# Fitting a helical minibinder to RecX

This site on RecX, a regulatory protein from Pseudomonadota, poses a mixed chemical problem. Leucine and phenylalanine side chains lie among charged residues and exposed backbone, so a binder has to cover greasy surface without stranding polar groups away from water.

Target sequence: MSASDRPGLSNSPEPSRKPAFQPSLKGRALRLLSQREHTRRELERKLARFEEEPGTLAQALDELQARGFLDERRAAESLAHRRASAYGAARLRQEMQDKGLDRALITQTLAGLQDSEEARARQVWQRRFDAIPVDAKDRARQGRFLLSRGFSGDVVRRVLSIQVLEPEDRELGSECLDDRNSKS

Starting binder, 64 residues: MDLRKTLKKFIDGFFDLYEKGNGKELKKYAKELRKFIKKFKKSDEEDKFFVKFAEKILDFIEDQ

Modelled complex:
């Protein structure tokens, strides 16, 4: 008569799973901050689902800020540095506002980019378009693209004016009278 | 040199020790991290972010 070869059922159910080590909110935030600068709002959005008690995420971020791991000024400069090759000041302002940076810091950060905005717009134009505008409608189309990237109207006009060297191109490029700047 | 991978291991190691609260192990970790930072400091501009972050970890450990 063979003995039962089953391992003892008295060992079931399996013990509760080993407590999974779960990083704290501070630990999760430190990992994100070790990869790049973040704004406080970025961390709040990424970590909200891990907050078990109201206010504990705010406490964790307050401590990281007090210790210098989280710094809104560094976050603003990092964001501007990553985005300025593709965007003008209006889009950068919008993104910085969406990420919770305060108005004074946004204004200060963008002031440091003002002198390069036209050169950056020309680089964006060169990557997107392979020919100068062929008529007033094409100029408007190319201008709308550069405006959508957040470059100012003055910058857009200068980029498209220098790219088009026609005698009639005084403000908005080749024109028929109906397309002339009726809103100015 | 795969600096990002190596530094990530150090940062992950700090994170584990910080969560466990082991001050003696943190001091040993700080010694190794300081040696790595010294070796790394002649690196290019991209590496400066990671060096500064690692130096904040050292300052944190040495404060407590």
């Amino acid at each position: 008569m063979s003995a039962s070869d089953r391992p003892g059922l008295s060992n079931s159910p399996e013990p509760s799973r080993k407590p999974a080590f779960q990083p704290s909110l501070k630990g999760r935030a430190l990992r994100l901050l070790s990869q790049r600068e973040h704004t406080r709002r970025e961390l709040e959005r990424k970590l909200a689902r891990f907050e078990e008690e109201p206010g504990t995420l705010a406490q964790a971020l307050d401590e990281l800020q007090a210790r210098g791991f989280l710094d809104e000024r560094r976050a603003a400069e990092s964001l501007a540095h990553r985005r300025a090759s593709a965007y003008g000041a209006a889009r950068l302002r919008q993104e910085m506002q969406d990420k919770g940076l305060d108005r004074a810091l946004i204004t200060q950060t963008l002031a440091g980019l003002q002198d390069s905005e036209e050169a950056r717009a020309r680089q964006v134009w060169q990557r997107r378009f392979d020919a100068i505008p062929v008529d007033a409608k094409d100029r408007a189309r190319q201008g709308r693209f550069l405006l959508s990237r957040g470059f100012s109207g003055d910058v857009v006009r200068r980029v498209l004016s220098i790219q088009v060297l026609e005698p009639e191109d005084r403000e908005l490029g080749s024109e028929c009278l109906d397309d002339r700047n009726s809103k100015s | 040199m795969d600096l990002r991978k190596t530094l990530k291991k150090f940062i992950d190691g700090f994170f584990d020790l910080y969560e466990k609260g082991n001050g003696k192990e943190l001091k040993k970790y700080a010694k190794e991290l300081r040696k790595f930072i010294k070796k790394f400091k002649k690196s290019d501009e991209e590496d400066k972010f990671f060096v500064k972050f690692a130096e904040k970890i050292l300052d944190f450990i040495e404060d407590q």

All structures here are predicted, and every change in binding is a computational estimate rather than a measurement. Each round modifies the running best, which is initially the starting binder.

## The two contact helices

Round 1 combines I11M, F14R and E19K in helix 1 with I57R in helix 3, and predicted affinity decreases sharply. Originally, binder I11 rests on target S34, F14 grazes target L30, E19 hydrogen-bonds to target S24, and I57 meets target F69. The variant cannot be placed reliably. Putting arginines beside hydrophobic surface is a plausible cost, though no substitution is tested alone.

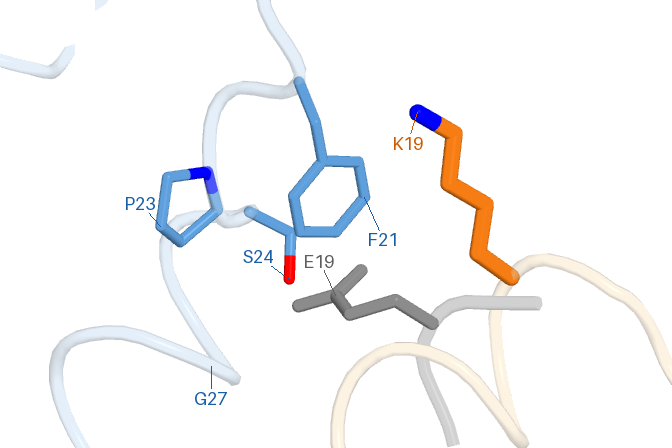
E19K overlaid on the earlier pose near target F21, P23, S24 and G27, with the old side chain gray, the new one orange and target residues blue. These views use one predicted model apiece and draw its polar contacts as dashes; the text follows the consensus of the predictions, so the two can differ.

Round 2 tries F49M and F60K in helix 3, a pair predicted to be very harmful. Binder F49 covers the target stretch from S34 to E37, while F60 lies against target R67 and F69. No dependable pose emerges, perhaps because both ends of the helix's contact surface lose an aromatic ring.

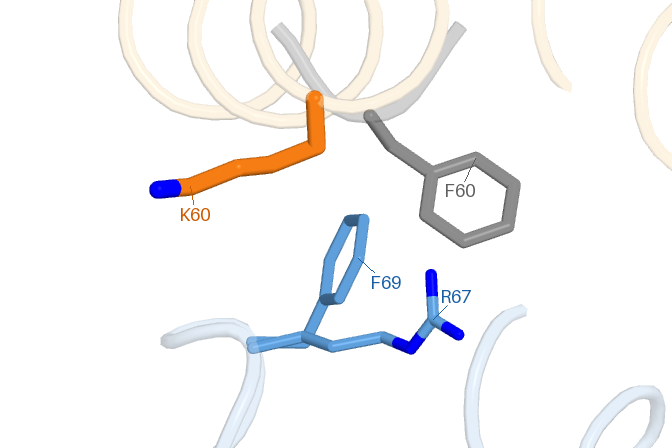
F60K overlaid on the earlier pose beside target R67 and F69.

Round 3 brings F15I, D16S, E19D and F49Y, and predicted affinity increases. Binder Y49 keeps the ring packing and adds hydrogen bonds to the target backbone at L33, R36 and E37, suggesting that tyrosine suits this polar edge. Binder I15 touches target G27 and L30 as well as R31, which F15 already reached. The shorter D19 still bonds to target S24, while S16 gives up a marginal contact with target F21.

The pose shifts, and binder Y18 gains a hydrogen bond to target E63. Credit belongs to the group, and all four substitutions carry forward.

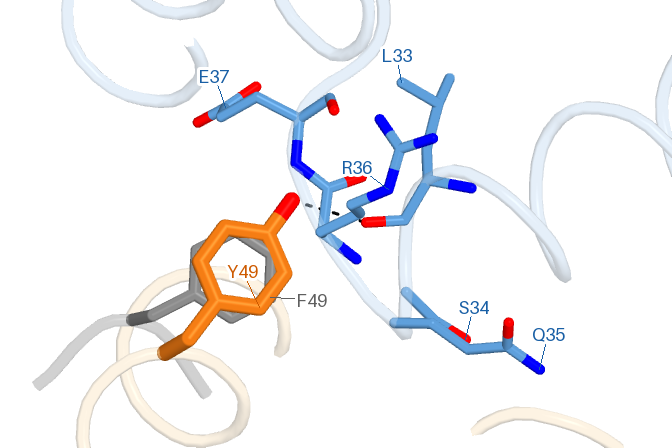
F49Y beside target L33, S34, Q35, R36 and E37.

## The surface around target L33 and R31

In round 4, F53V and F60L greatly decrease predicted affinity. Binder F53, midway along helix 3, spans target L30, L33, S34 and F69, whereas valine reaches only S34. Binder L60 retains the contacts with target R67 and F69, but I11 leaves target S34. Lost reach at position 53 is a likely contributor, and neither substitution is kept.

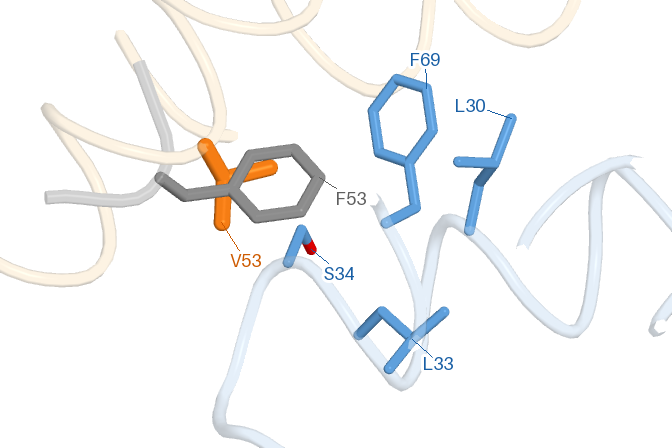
F53V among target L30, L33, S34 and F69.

In round 5, D12F and F53K greatly increase predicted affinity. Binder K53 gives up target L30 and F69 but still lies along L33 and S34, and it forms a salt bridge with target E37. Lysine offers a hydrocarbon stem with a charged tip, which may outweigh its proximity to the positive target R74. On helix 1, F12 trades aspartate's salt bridge with target R31 for packing against it.

In the shifted pose, binder S16 hydrogen-bonds to R31 and binder D19 pairs with its charge. Binder K8 gains target Q35 and D19 gains target P23, while I11 and Y18 lose contacts. Both substitutions enter the running best, with their separate shares unresolved.

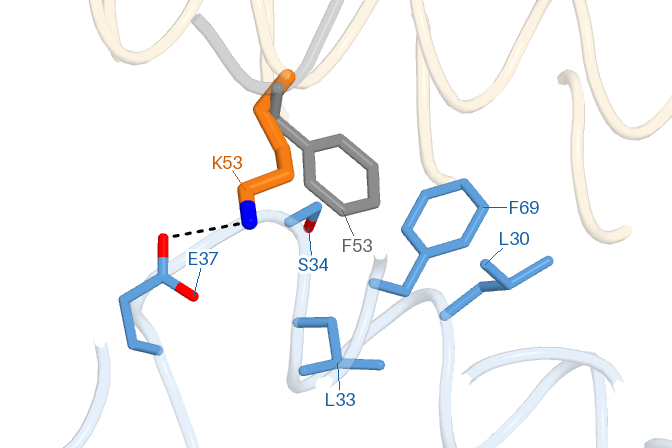
F53K with target L30, L33, S34, E37 and F69.

Round 6, with I15W, D19Y, I57H and D59E, is predicted to be strongly harmful. Binder I15 fits against target G27, L30 and R31, where tryptophan may be too bulky, and tyrosine cannot reproduce D19's salt bridge. Binder I57 covers target S34 and F69, while D59 only brushes target R67. With no trustworthy pose for the variant, these explanations remain guesses.

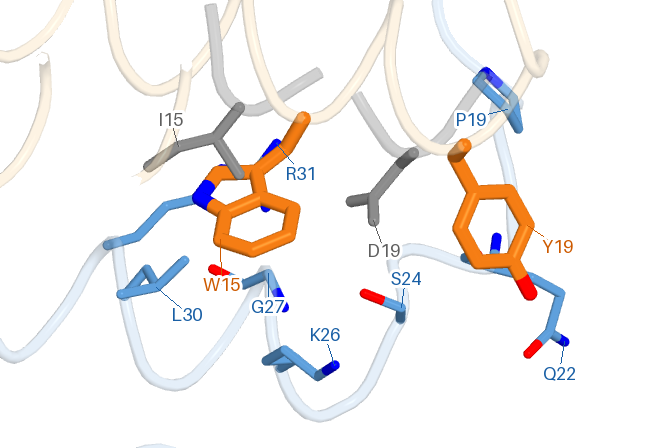
D19Y and I15W overlaid on the earlier pose near target S24, G27, L30 and R31.

Round 7 makes K8Q, F50V, K53F and Q64S, and predicted affinity decreases steeply. Binder Q8 and V50 largely let go of target Q35, and S64, at the binder's tail, loses the hydrogen bond to target K26. F53 recovers target L30 and F69 but forfeits the E37 salt bridge. As the pose moves, binder S16 and D19 lose their polar links to target R31, and Y49 exchanges its bond to target E37 for backbone bonds nearby. The extra packing apparently cannot repay these losses.

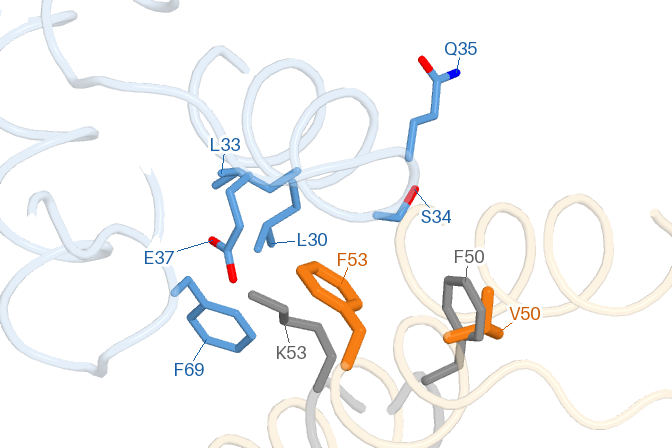
K53F and F50V near target L30, L33, S34, Q35, E37 and F69.

## The pocket beside target F69

Round 8 introduces F12L, S16D, D59L and F60V, with a large decrease in predicted affinity. In the running best, binder F60 nestles among target K26, L30, E63, L64, R67 and F69, a space that valine probably underfills. The substitutions at 12 and 16 also alter partners of target R31, while D59 is peripheral. The variant's placement is too uncertain to show which change matters.

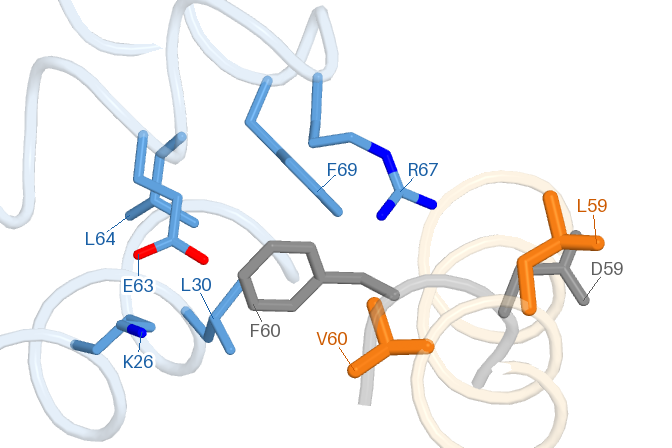
F60V and D59L overlaid on the earlier pose with target K26, L30, E63, L64, R67 and F69.

Round 9 tests G13I, D19N, I57L and F60W, together predicted to be very harmful. Again, no convincing pose results. Tryptophan may overfill the pocket around binder position 60, leucine reshapes the side chain facing target S34 and F69, and asparagine removes the charge that pairs with target R31. Binder G13 has no stable target contact to lose.

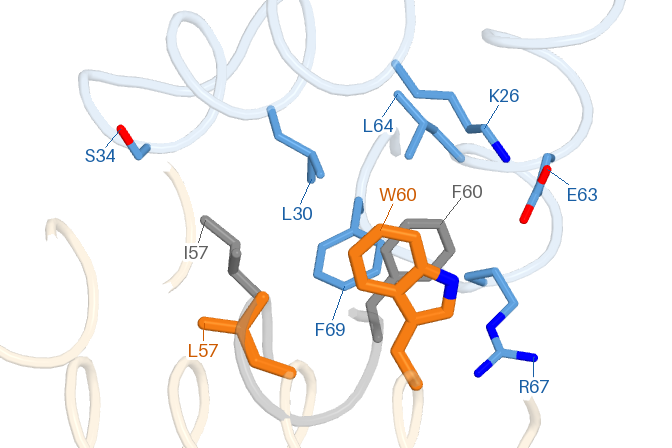
F60W and I57L near target K26, L30, S34, L64, R67 and F69.

## The charged rim

With K20R and D63S in round 10, predicted affinity decreases markedly. Binder R20 reaches target F21, where lysine had no lasting contact. Near the end of helix 3, however, D63's salt bridge to target R67 gives way to a glancing touch from serine. The pose shifts, and binder F50 leaves target Q35. Losing the charge pair is a reasonable explanation.

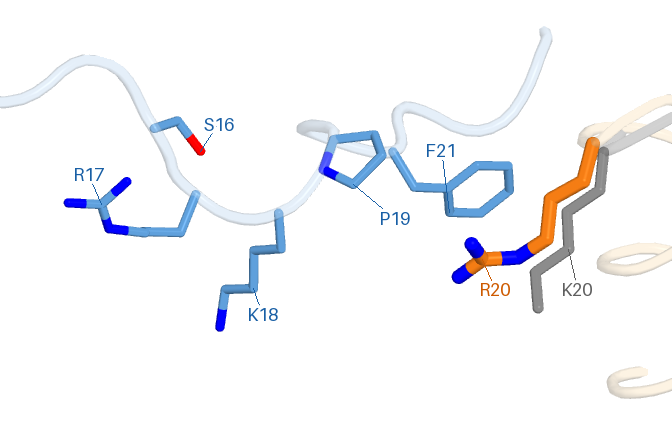
K20R beside target S16, R17, K18, P19 and F21.

Round 11 pairs E45R with K53F and is predicted to be highly harmful. Binder position 45, in helix 3, stays clear of the target with either residue, which points toward position 53, although a longer-range charge effect is possible. Phenylalanine again gains target L30 and F69 at the expense of the E37 salt bridge. Helix 1 also resettles: I11 and Y18 regain contacts, while K8, S16 and D19 lose target Q35, R31 and P23, respectively.

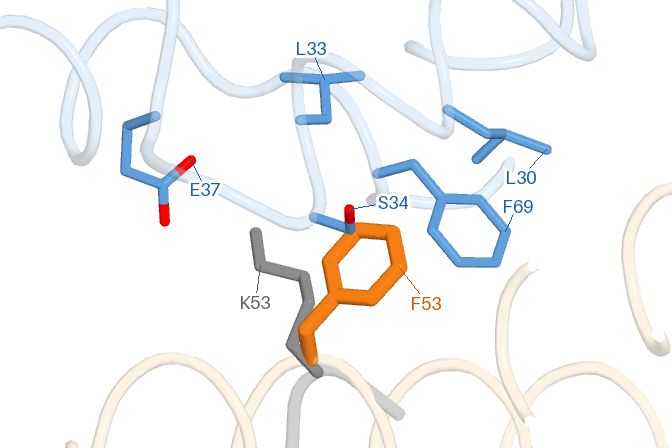
K53F among target L30, L33, S34, E37 and F69.

Round 12 changes helix 1 through F12K and K20Q, and predicted affinity decreases sharply. Binder F12 lies against target R31, so lysine would replace a packing surface with a potentially repulsive charge. K20 has no regular target partner. That makes position 12 the easier suspect, but there is no reliable pose to check.

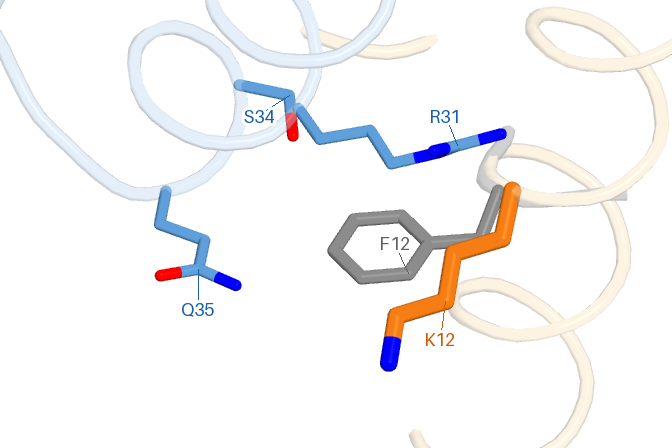
F12K near target R31, S34 and Q35.

Round 13 combines K20Q with F50V, giving another large decrease in predicted affinity. The variant has no well-defined binding position. Valine may be too small to maintain binder F50's contact with target Q35, or to support the binder's own fold. Because K20Q appears in both this round and the previous one, it cannot be assumed harmless.

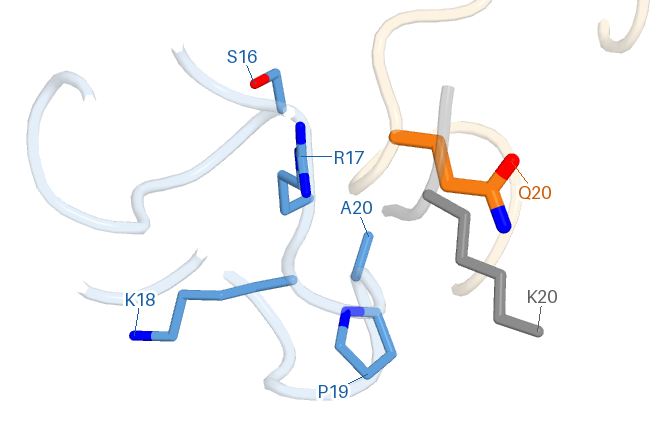
K20Q beside target S16, R17, K18, P19 and A20.

Round 14 applies F12K and K53F, which are predicted to be strongly harmful. Binder K12 finds no stable contact in place of F12's packing on target R31. F53 touches target L33, S34 and F69 but cannot pair with E37. The pose shifts, restoring contacts for binder I11 and Y18 while costing K8, S16 and D19 some of theirs. As in round 11, this arrangement of helix 1 seems a poor exchange.

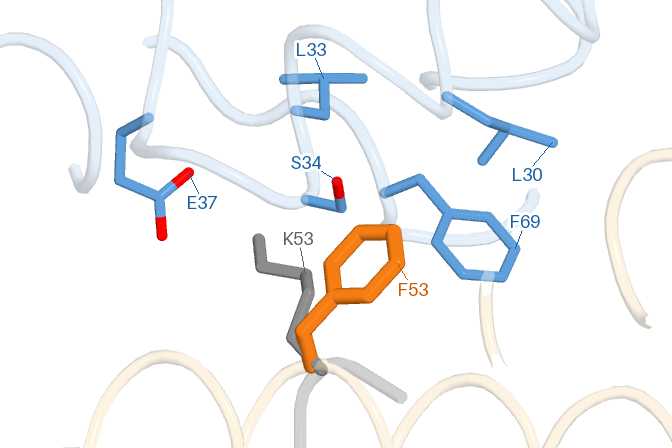
K53F beside target L30, L33, S34, E37 and F69.

## The loop at target G68

Round 15 makes K56F and I57V in helix 3, and predicted affinity decreases greatly. Binder K56 hydrogen-bonds to the backbone of target G68 and leans on F69, despite sitting near target R74. Phenylalanine removes that like-charge pairing but also the side-chain hydrogen-bond donor, while valine shortens the neighbor covering target S34 and F69. Either loss could matter, and the new contacts cannot be modelled with confidence.

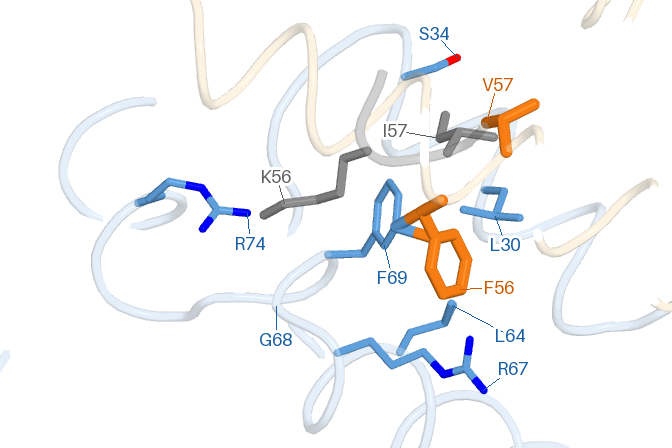
K56F and I57V near target S34, R67, G68, F69 and R74.

## The whole interface

The best design comes from round 5 and carries D12F, F15I, D16S, E19D, F49Y and F53K. Its predicted affinity is far above that of the starting binder, and its interface is modelled with confidence.

Final sequence: MDLRKTLKKFIFGFISLYDKGNGKELKKYAKELRKFIKKFKKSDEEDKYFVKKAEKILDFIEDQ

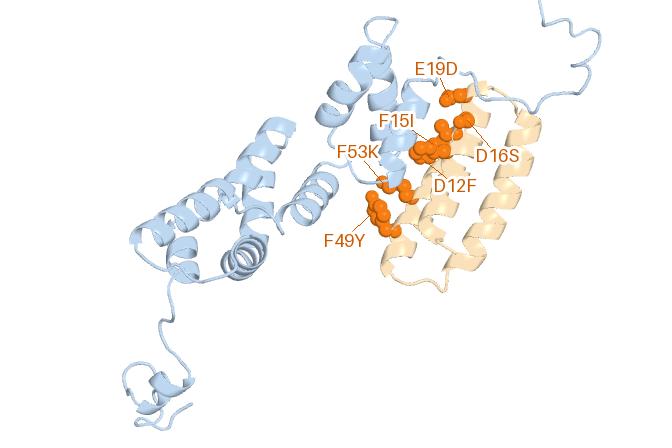
The final complex, with RecX pale blue, the binder pale orange and side chains that differ from the start as orange spheres.

Since substitutions always arrive in groups, preferences at single positions are inferences. On binder helix 1, the predictions favor surrounding target R31 with an aromatic ring at 12, a compact hydrophobic side chain at 15, a small hydrogen-bonding residue at 16 and a carboxylate at 19 that also reaches target S24.

On helix 3, they favor tyrosine at 49 and lysine at 53 for target E37, phenylalanine at 50 against target Q35, and isoleucine at 57 with phenylalanine at 60 beside target F69. Binder K56, D63 and Q64 supply polar links to target G68, R67 and K26, respectively.

The predictions argue against shrinking binder positions 50, 53 or 60, enlarging 15 or 60 to tryptophan, placing positive charge at 12, 57 or 60, and neutralizing 19 or 63. Overall, they favor well-fitted hydrophobic packing that leaves the surrounding salt bridges and hydrogen bonds intact.